The target was a bacterial DUF507 family protein.

Target sequence: MKIHPKILEKAINRLVAELVETNIVEVDRDKFVLQVKSIIEEAQREELQLIEDAKKVLKENLHLLEETGLDSARAVSLIRKKLAEERNINLNPFERMNQIAKRIMDWIMEDDEIEIYDEPYNIRKKIAHILRDAVGEQKAIEREAQRRAEEEAEKRGILIGSDDWNFIYRKYLAEVMKEKGYE

Starting nanobody, numbered sequentially along the chain: EVQVVESGGGLVQPGGSLRLSCAASGFTSTMRFQIMGWYRQAPGNQHERVAIIYSNGYTEYPDSVKGRFTISRDNAKNTGYLQMNSLKSEDTAVYYCATVFLTRGQDLLLYWGQGTQVTVSS

Backbone model:
């Protein structure tokens, strides 16, 4: 799952406020922001790589599709899920945030310049909670934007999934984001 | 080496039932089948897709067998099944099982069985 950059920024600011400004984690603020952002962005790239690798597997085996008559989109989805299992990538976005929180905590424990003043498990739970709240907020925004877009599409006879649908969905996504204080 | 073996074919009267089995063996612990399918070929015809089951349990059937045939699988045994009910003379064919595996090297491997004869005759 890709977290919207402005929602991610708010989540990182909350991590700074609750861990760094409180001195639970004694670290240079700019270093903490950059490294946490890097860890999250790398985790998101890993998820994107699953899709690309699954497509490559099928592209390299087009003869199988012809011989068996398999649906390519369904096959890609199944290969992606299998690759996620093998790479220990949880595709549930809330559980994925738990995985990311562990990576952030591992970095905190490994960096010689960082001191901590709470138990590691408490710090990791706070990181996970903040990241999961960010996912929850993004999902709520997306759900409301989709609800508004579906109402307009029904009134106008617009097919869900069309270019016109994507335009009105993005419009409502921007509106809901603005209402929530992100623009 | 990976082997795919069908069983359960035979002679049956119209309206009868048969259950075919497809056992896959000889794969390494890193291989797991992703897709299993049943195909059939009558003399003088091209082969026909009869049923497909994906690793998530989704199934596909052509209209010619929909409602009469049911594909299933037992992941613990690496075995698939085709339950054929309300059989018709048009179902007479050699039935083949095909399996697709994804390896740890991200290769897809396709294996075919040798076939089992199903004959529906008055």
């Amino acid at each position: 799952m890709k977290i919207h950059p402005k929602i991610l920024e708010k989540a990182i600011n909350r991590l700074v406020a609750e861990l760094v400004e409180t001195n639970i984690v004694e670290v240079d603020r700019d270093k903490f922001v950059l490294q946490v952002k890097s860890i999250i962005e790398e985790a998101q790239r890993e998820e994107l790589q699953l899709i690309e690798d699954a497509k490559k597997v099928l592209k390299e085996n087009l003869h199988l599709l012809e011989e068996t008559g398999l649906d390519s989109a369904r096959a890609v989805s199944l290969i992606r899920k299998k690759l996620a299992e093998e790479r220990n990538i949880n595709l549930n976005p809330f559980e994925r945030m738990n995985q990311i929180a562990k990576r952030i905590m591992d970095w905190i424990m490994e960096d010689d310049e960082i001191e901590i003043y709470d138990e590691p498990y408490n710090i990791r739970k706070k990181i996970a909670h903040i990241l999961r709240d960010a996912v929850g907020e993004q999902k709520a925004i997306e759900r409301e934007a989709q609800r508004r877009a579906e109402e307009e599409a029904e009134k106008r006879g617009i097919l869900i999934g069309s270019d016109d649908w994507n335009f009105i969905y993005r419009k409502y996504l921007a509106e809901v984001m603005k209402e929530k204080g992100y623009e | 080496e990976v082997q795919v073996v069908e069983s359960g074919g035979g002679l049956v009267q119209p309206g009868g039932s048969l259950r075919l089995s497809c056992a896959a063996s000889g794969f390494t612990s890193t291989m797991r089948f992703q897709i299993m399918g049943w195909y059939r070929q009558a003399p003088g015809n091209q082969h026909e897709r009869v049923a497909i089951i994906y690793s998530n349990g989704y199934t596909e059937y052509p209209d010619s067998v929909k409602g009469r045939f049911t594909i299933s699988r037992d992941n613990a045994k690496n075995t698939g099944y085709l339950q054929m009910n309300s059989l018709k003379s048009e179902d007479t064919a050699v039935y083949y099982c095909a399996t697709v595996f994804l390896t740890r090297g991200q290769d897809l491997l396709l294996y075919w069985g040798q076939g089992t004869q199903v004959t529906v005759s008055s």

All structures and effects on binding described here came from computational prediction, not from laboratory measurement.

Following the N56R swap in CDR2, the binder was predicted to bind more weakly than the starting sequence. Asn56 had rested against target Leu78, whereas the arginine mutant could not be placed reliably on the target. Repulsion from nearby target Arg74 was a possible cause, though no dependable structure showed it.

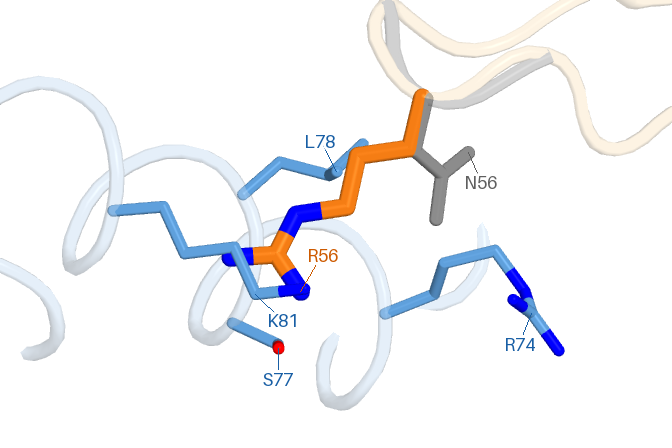
N56R laid onto the earlier pose near target Arg74, Ser77, Leu78 and Lys81, with the old side chain gray, the new one orange and target residues blue. Each close-up shows one of several predicted models, with close polar atoms joined by dashes; a bond that most other predictions lack is treated as absent in the text.

Against the target, the N56D mutant performed better in the predictions than the starting sequence. Asp56 kept the contact with target Leu78 and added a salt bridge to target Arg74. Aspartate is almost the same size as asparagine, so the benefit probably came from its negative charge. This mutant became the parent sequence, the basis for further swaps and comparisons.

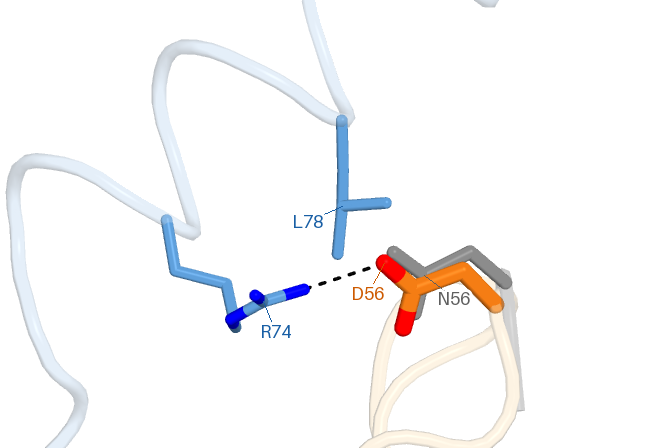
N56D beside target Arg74 and Leu78.

The computed outcome of I35L in CDR1 was a loss of binding relative to the parent sequence. Both side chains packed against target Leu70, but binder Val100 lost its contact with target Leu64. Leucine branches farther from the backbone than isoleucine, and that shape may have disturbed the neighbouring packing. The swap was dropped.

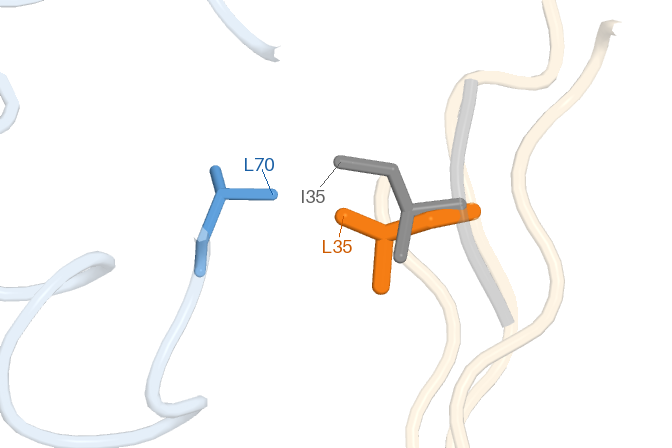
I35L beside target Leu70.

E60L, in CDR2, weakened the predicted affinity and was set aside. Binder Glu60 had only grazed target Asp71, and leucine found no consistent partner. Elsewhere, binder Tyr54 came away from target Leu70, and binder Leu102 from target Ile79, which suggested an indirect cost to hydrophobic packing.

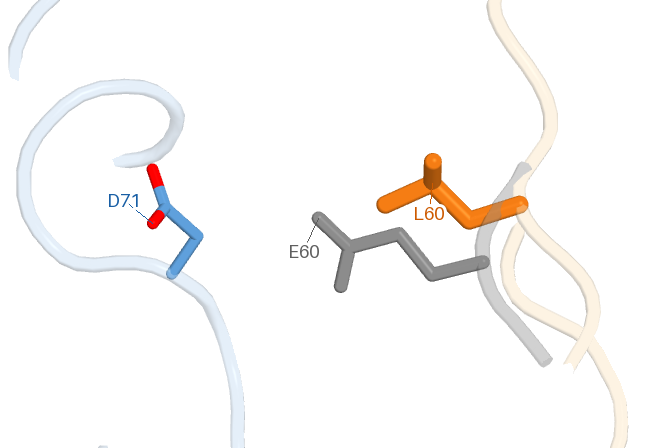
E60L near target Asp71.

The CDR1 swap Q34I seemed to help binding in the model and was carried into the parent sequence. Gln34 had lain against target Lys82, while Ile34 made only light contact with target Leu78, Ile79 and Lys82. Binder Ile35 gained packing against target Thr68, and binder Val100 lost it against target Leu64. A nonpolar side chain may have suited this largely aliphatic patch, but the contacts did not clearly explain the gain.

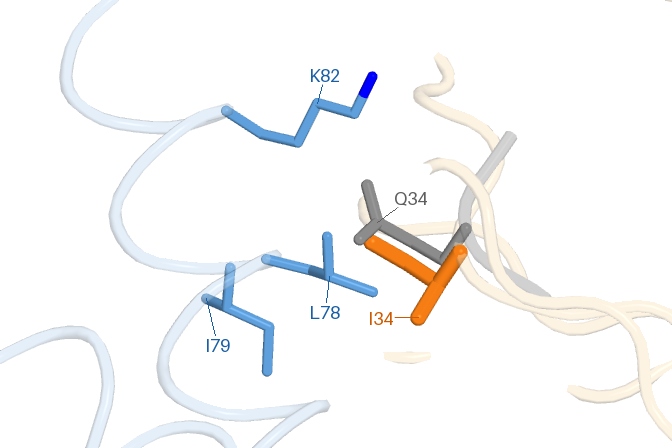
Q34I with target Leu78, Ile79 and Lys82.

Bearing Y54I in CDR2, the binder was expected to bind far less strongly than the parent sequence. Tyr54 had packed against target Leu70, Arg74 and Leu78 and hydrogen-bonded to the backbone of target Asp71. The mutant gave no trustworthy bound arrangement. Isoleucine has neither a broad ring nor a hydroxyl, so it probably could not replace that combination of contacts. Tyrosine stayed.

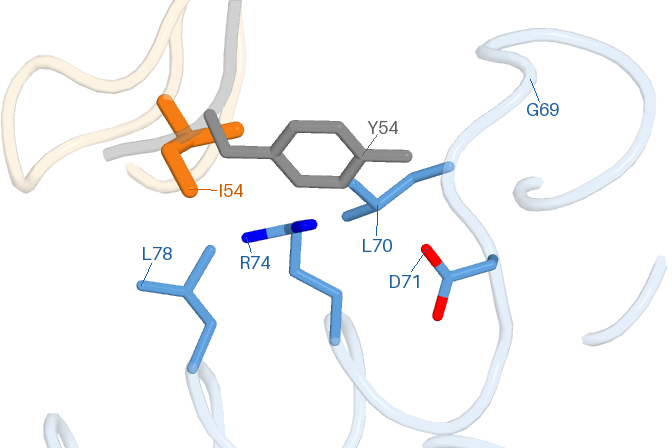
Y54I among target Gly69, Leu70, Asp71, Arg74 and Leu78.

Following D56A, modelled binding was weaker, and the parent sequence kept its aspartate. Alanine gave up the salt bridge to target Arg74 and the packing against Leu78, merely brushing target Lys81. Binder Tyr54 also lost its hydrogen bond to the target backbone. Binder Glu60 now paired with target Arg74 and binder Ile34 settled against target Leu78, but these contacts apparently did not compensate. The mutants at position 56 together pointed to a preference for negative charge.

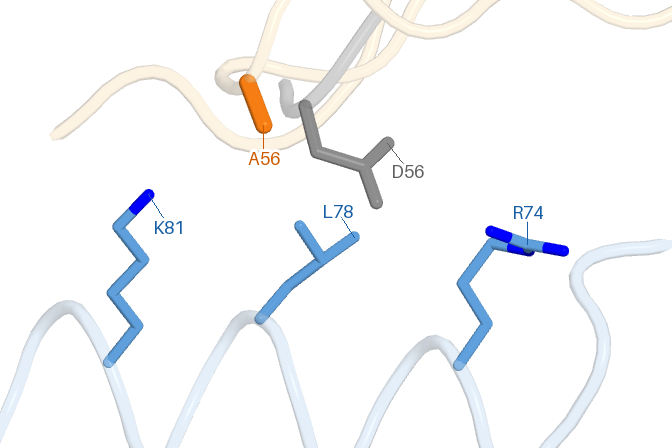
D56A with target Arg74, Leu78 and Lys81.

Against the target, the CDR3 mutant L108Y was predicted to perform far worse than the parent sequence and was discarded. Leu108 had nestled among target Val57, Asn61, Leu64 and Ile79. With tyrosine, the binder's placement became uncertain, perhaps because a rigid ring with a polar tip fitted poorly in this mostly hydrophobic site.

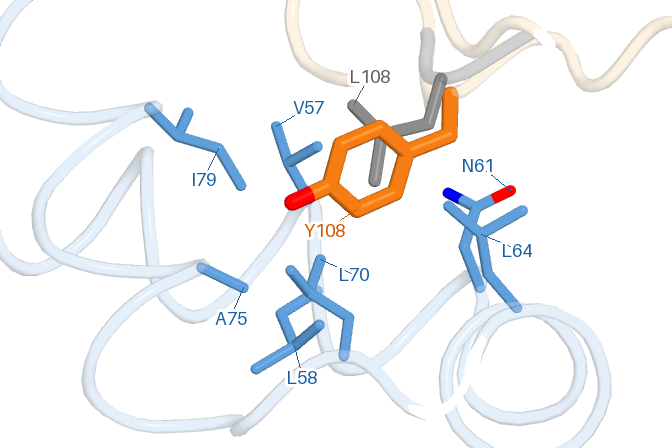
L108Y with surrounding target residues, including Val57, Asn61, Leu64 and Ile79.

The outcome of S55T in CDR2 was no real change in computed binding. Ser55 had just reached target Leu78 and Lys82, and threonine, larger by a methyl group, packed against both. The closer contact seemed to add little, and the parent sequence retained serine.

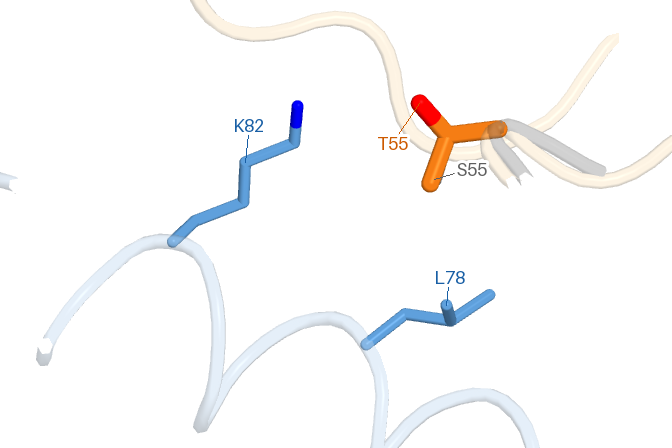
S55T beside target Leu78 and Lys82.

L108D weakened the expected affinity and was not kept. Aspartate held none of leucine's contacts with target Val57, Asn61, Leu64 and Ile79, although binder Leu109 picked up target Asn61. Stripping water from a carboxylate is costly, which likely made this nonpolar site a poor place for one.

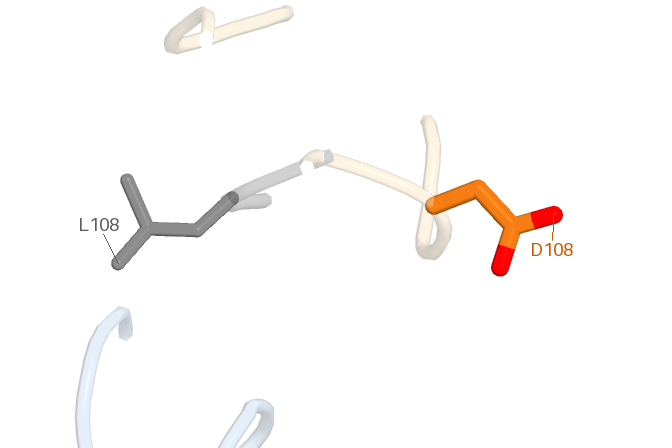
L108D, with the earlier binder laid onto the new pose and no target residue near enough to draw.

Q106M, in CDR3, seemed not to matter for predicted binding. Methionine preserved glutamine's contact with target Leu83 and extended to target Asp53 and Val57, while binder Val100 regained target Leu64. The wider packing brought no evident advantage, so Gln106 remained.

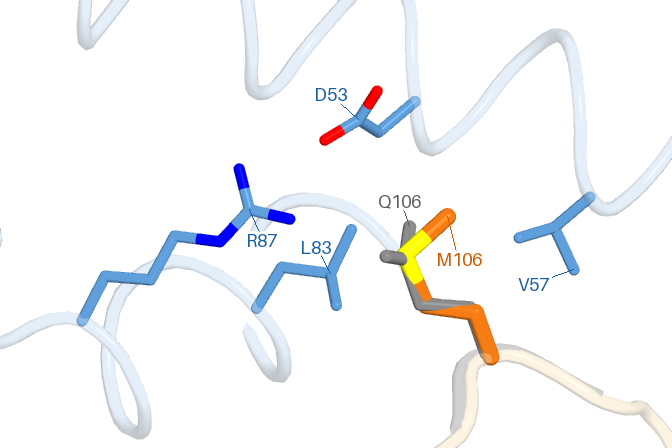
Q106M with target Asp53, Val57, Leu83 and Arg87.

Bearing Q106S, the binder had about the same modelled binding strength as the parent sequence, which was left unchanged. Where glutamine had packed against target Leu83, serine only skimmed it and Val57. Binder Arg32 gained a hydrogen bond to the backbone of target Lys82. With both methionine and serine tolerated, side chain 106 appeared to contribute little.

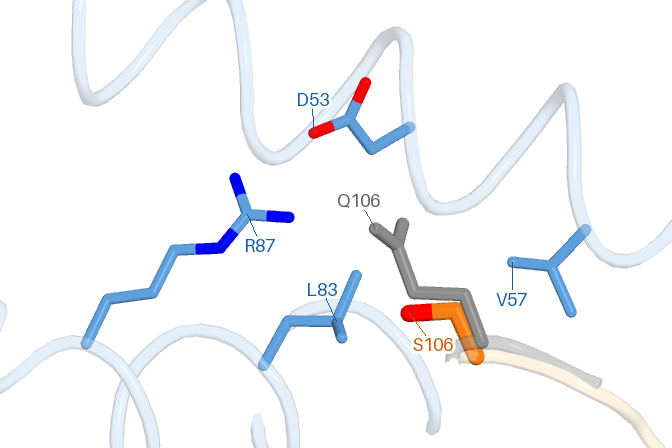
Q106S with target Asp53, Val57, Leu83 and Arg87.

Following L108M, the binder was predicted to bind about as strongly as before. Methionine maintained the contacts with target Val57, Asn61, Leu64 and Ile79 and also reached Leu58. Being flexible and nonpolar, it presumably adapted to the site in a way tyrosine and aspartate could not. The parent sequence kept leucine.

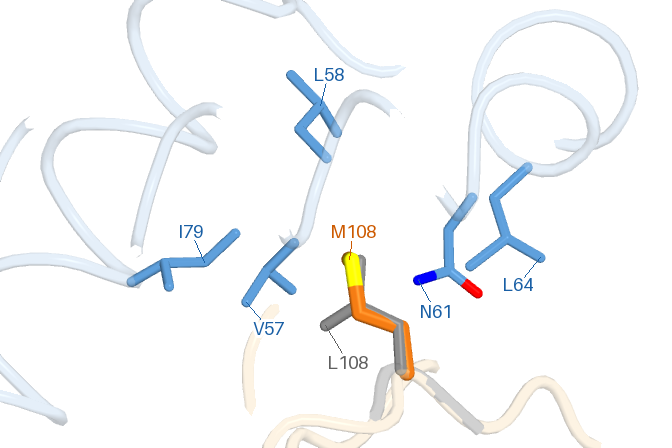
L108M among target Val57, Leu58, Asn61, Leu64 and Ile79.

In the predictions, the CDR3 mutant T103F performed on par with the parent sequence. Thr103 had made glancing contact with target Glu86, and phenylalanine made no stable contact, suggesting a peripheral position. Binder Asp107 came close to the similarly charged target Glu60 without an obvious penalty. The swap was not adopted.

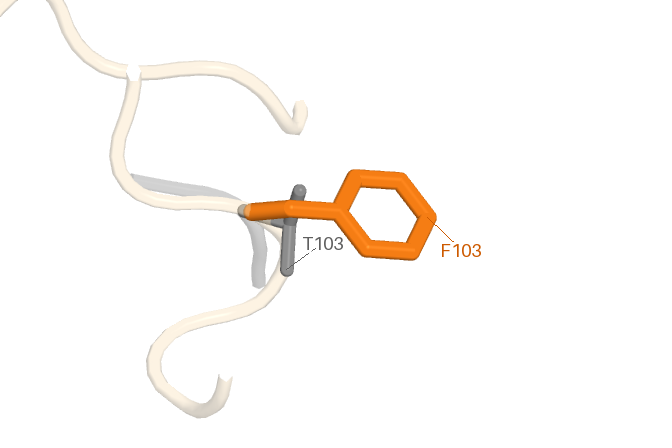
T103F, with no target residue near enough to draw.

The computed outcome of I35A was a gain in binding, and the swap joined the parent sequence. Ile35 had pressed against target Thr68 and Leu70, whereas alanine only lightly touched Leu70. Target Leu64 regained contact with binder Val100 and lost it with binder Leu108. Considered alongside I35L, this suggested that less bulk at position 35 let neighbouring residues settle better against the target.

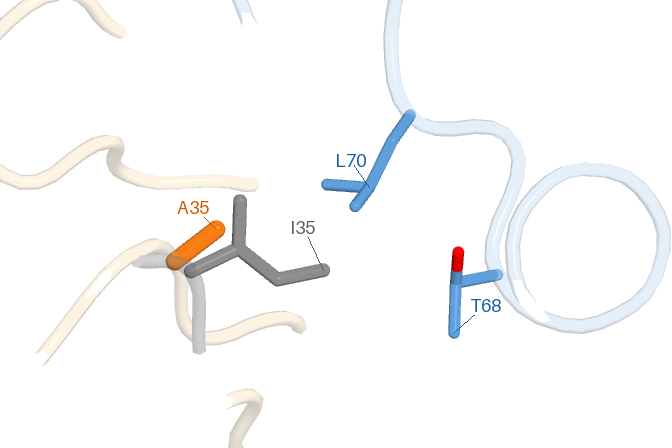
I35A beside target Thr68 and Leu70.

The best design of the series was N56D+Q34I+I35A. It ranked far above the starting nanobody in predicted binding, and its interface was modelled with moderate confidence.

Final sequence: EVQVVESGGGLVQPGGSLRLSCAASGFTSTMRFIAMGWYRQAPGNQHERVAIIYSDGYTEYPDSVKGRFTISRDNAKNTGYLQMNSLKSEDTAVYYCATVFLTRGQDLLLYWGQGTQVTVSS

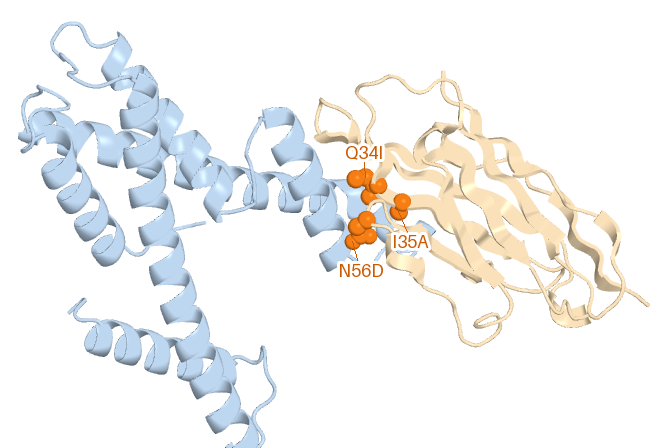
The whole final complex, with the target pale blue, the binder pale orange and the side chains of N56D+Q34I+I35A as orange spheres.

Overall, the predictions favoured a binder that covered the hydrophobic surface of the target's helices and connecting loop while pairing with nearby charges. The clearest preferences were tyrosine at binder position 54, against target Leu70, Arg74 and Leu78; aspartate at 56, opposite target Arg74; and leucine or methionine at 108, against target Val57, Asn61 and Ile79. In CDR1, nonpolar isoleucine was favoured at 34 and small alanine at 35.

The final model also had binder Tyr39, Leu110 and Trp112 around target Glu67 and Thr68, and salt bridges from binder Arg32 and Arg104 to target Glu85 and Glu86, respectively, although no mutant tested these. Binder positions 55, 103 and 106 tolerated the swaps tried without benefit. The predictions argued against arginine or alanine at 56, isoleucine at 54, tyrosine or aspartate at 108, and leucine at 35 or 60.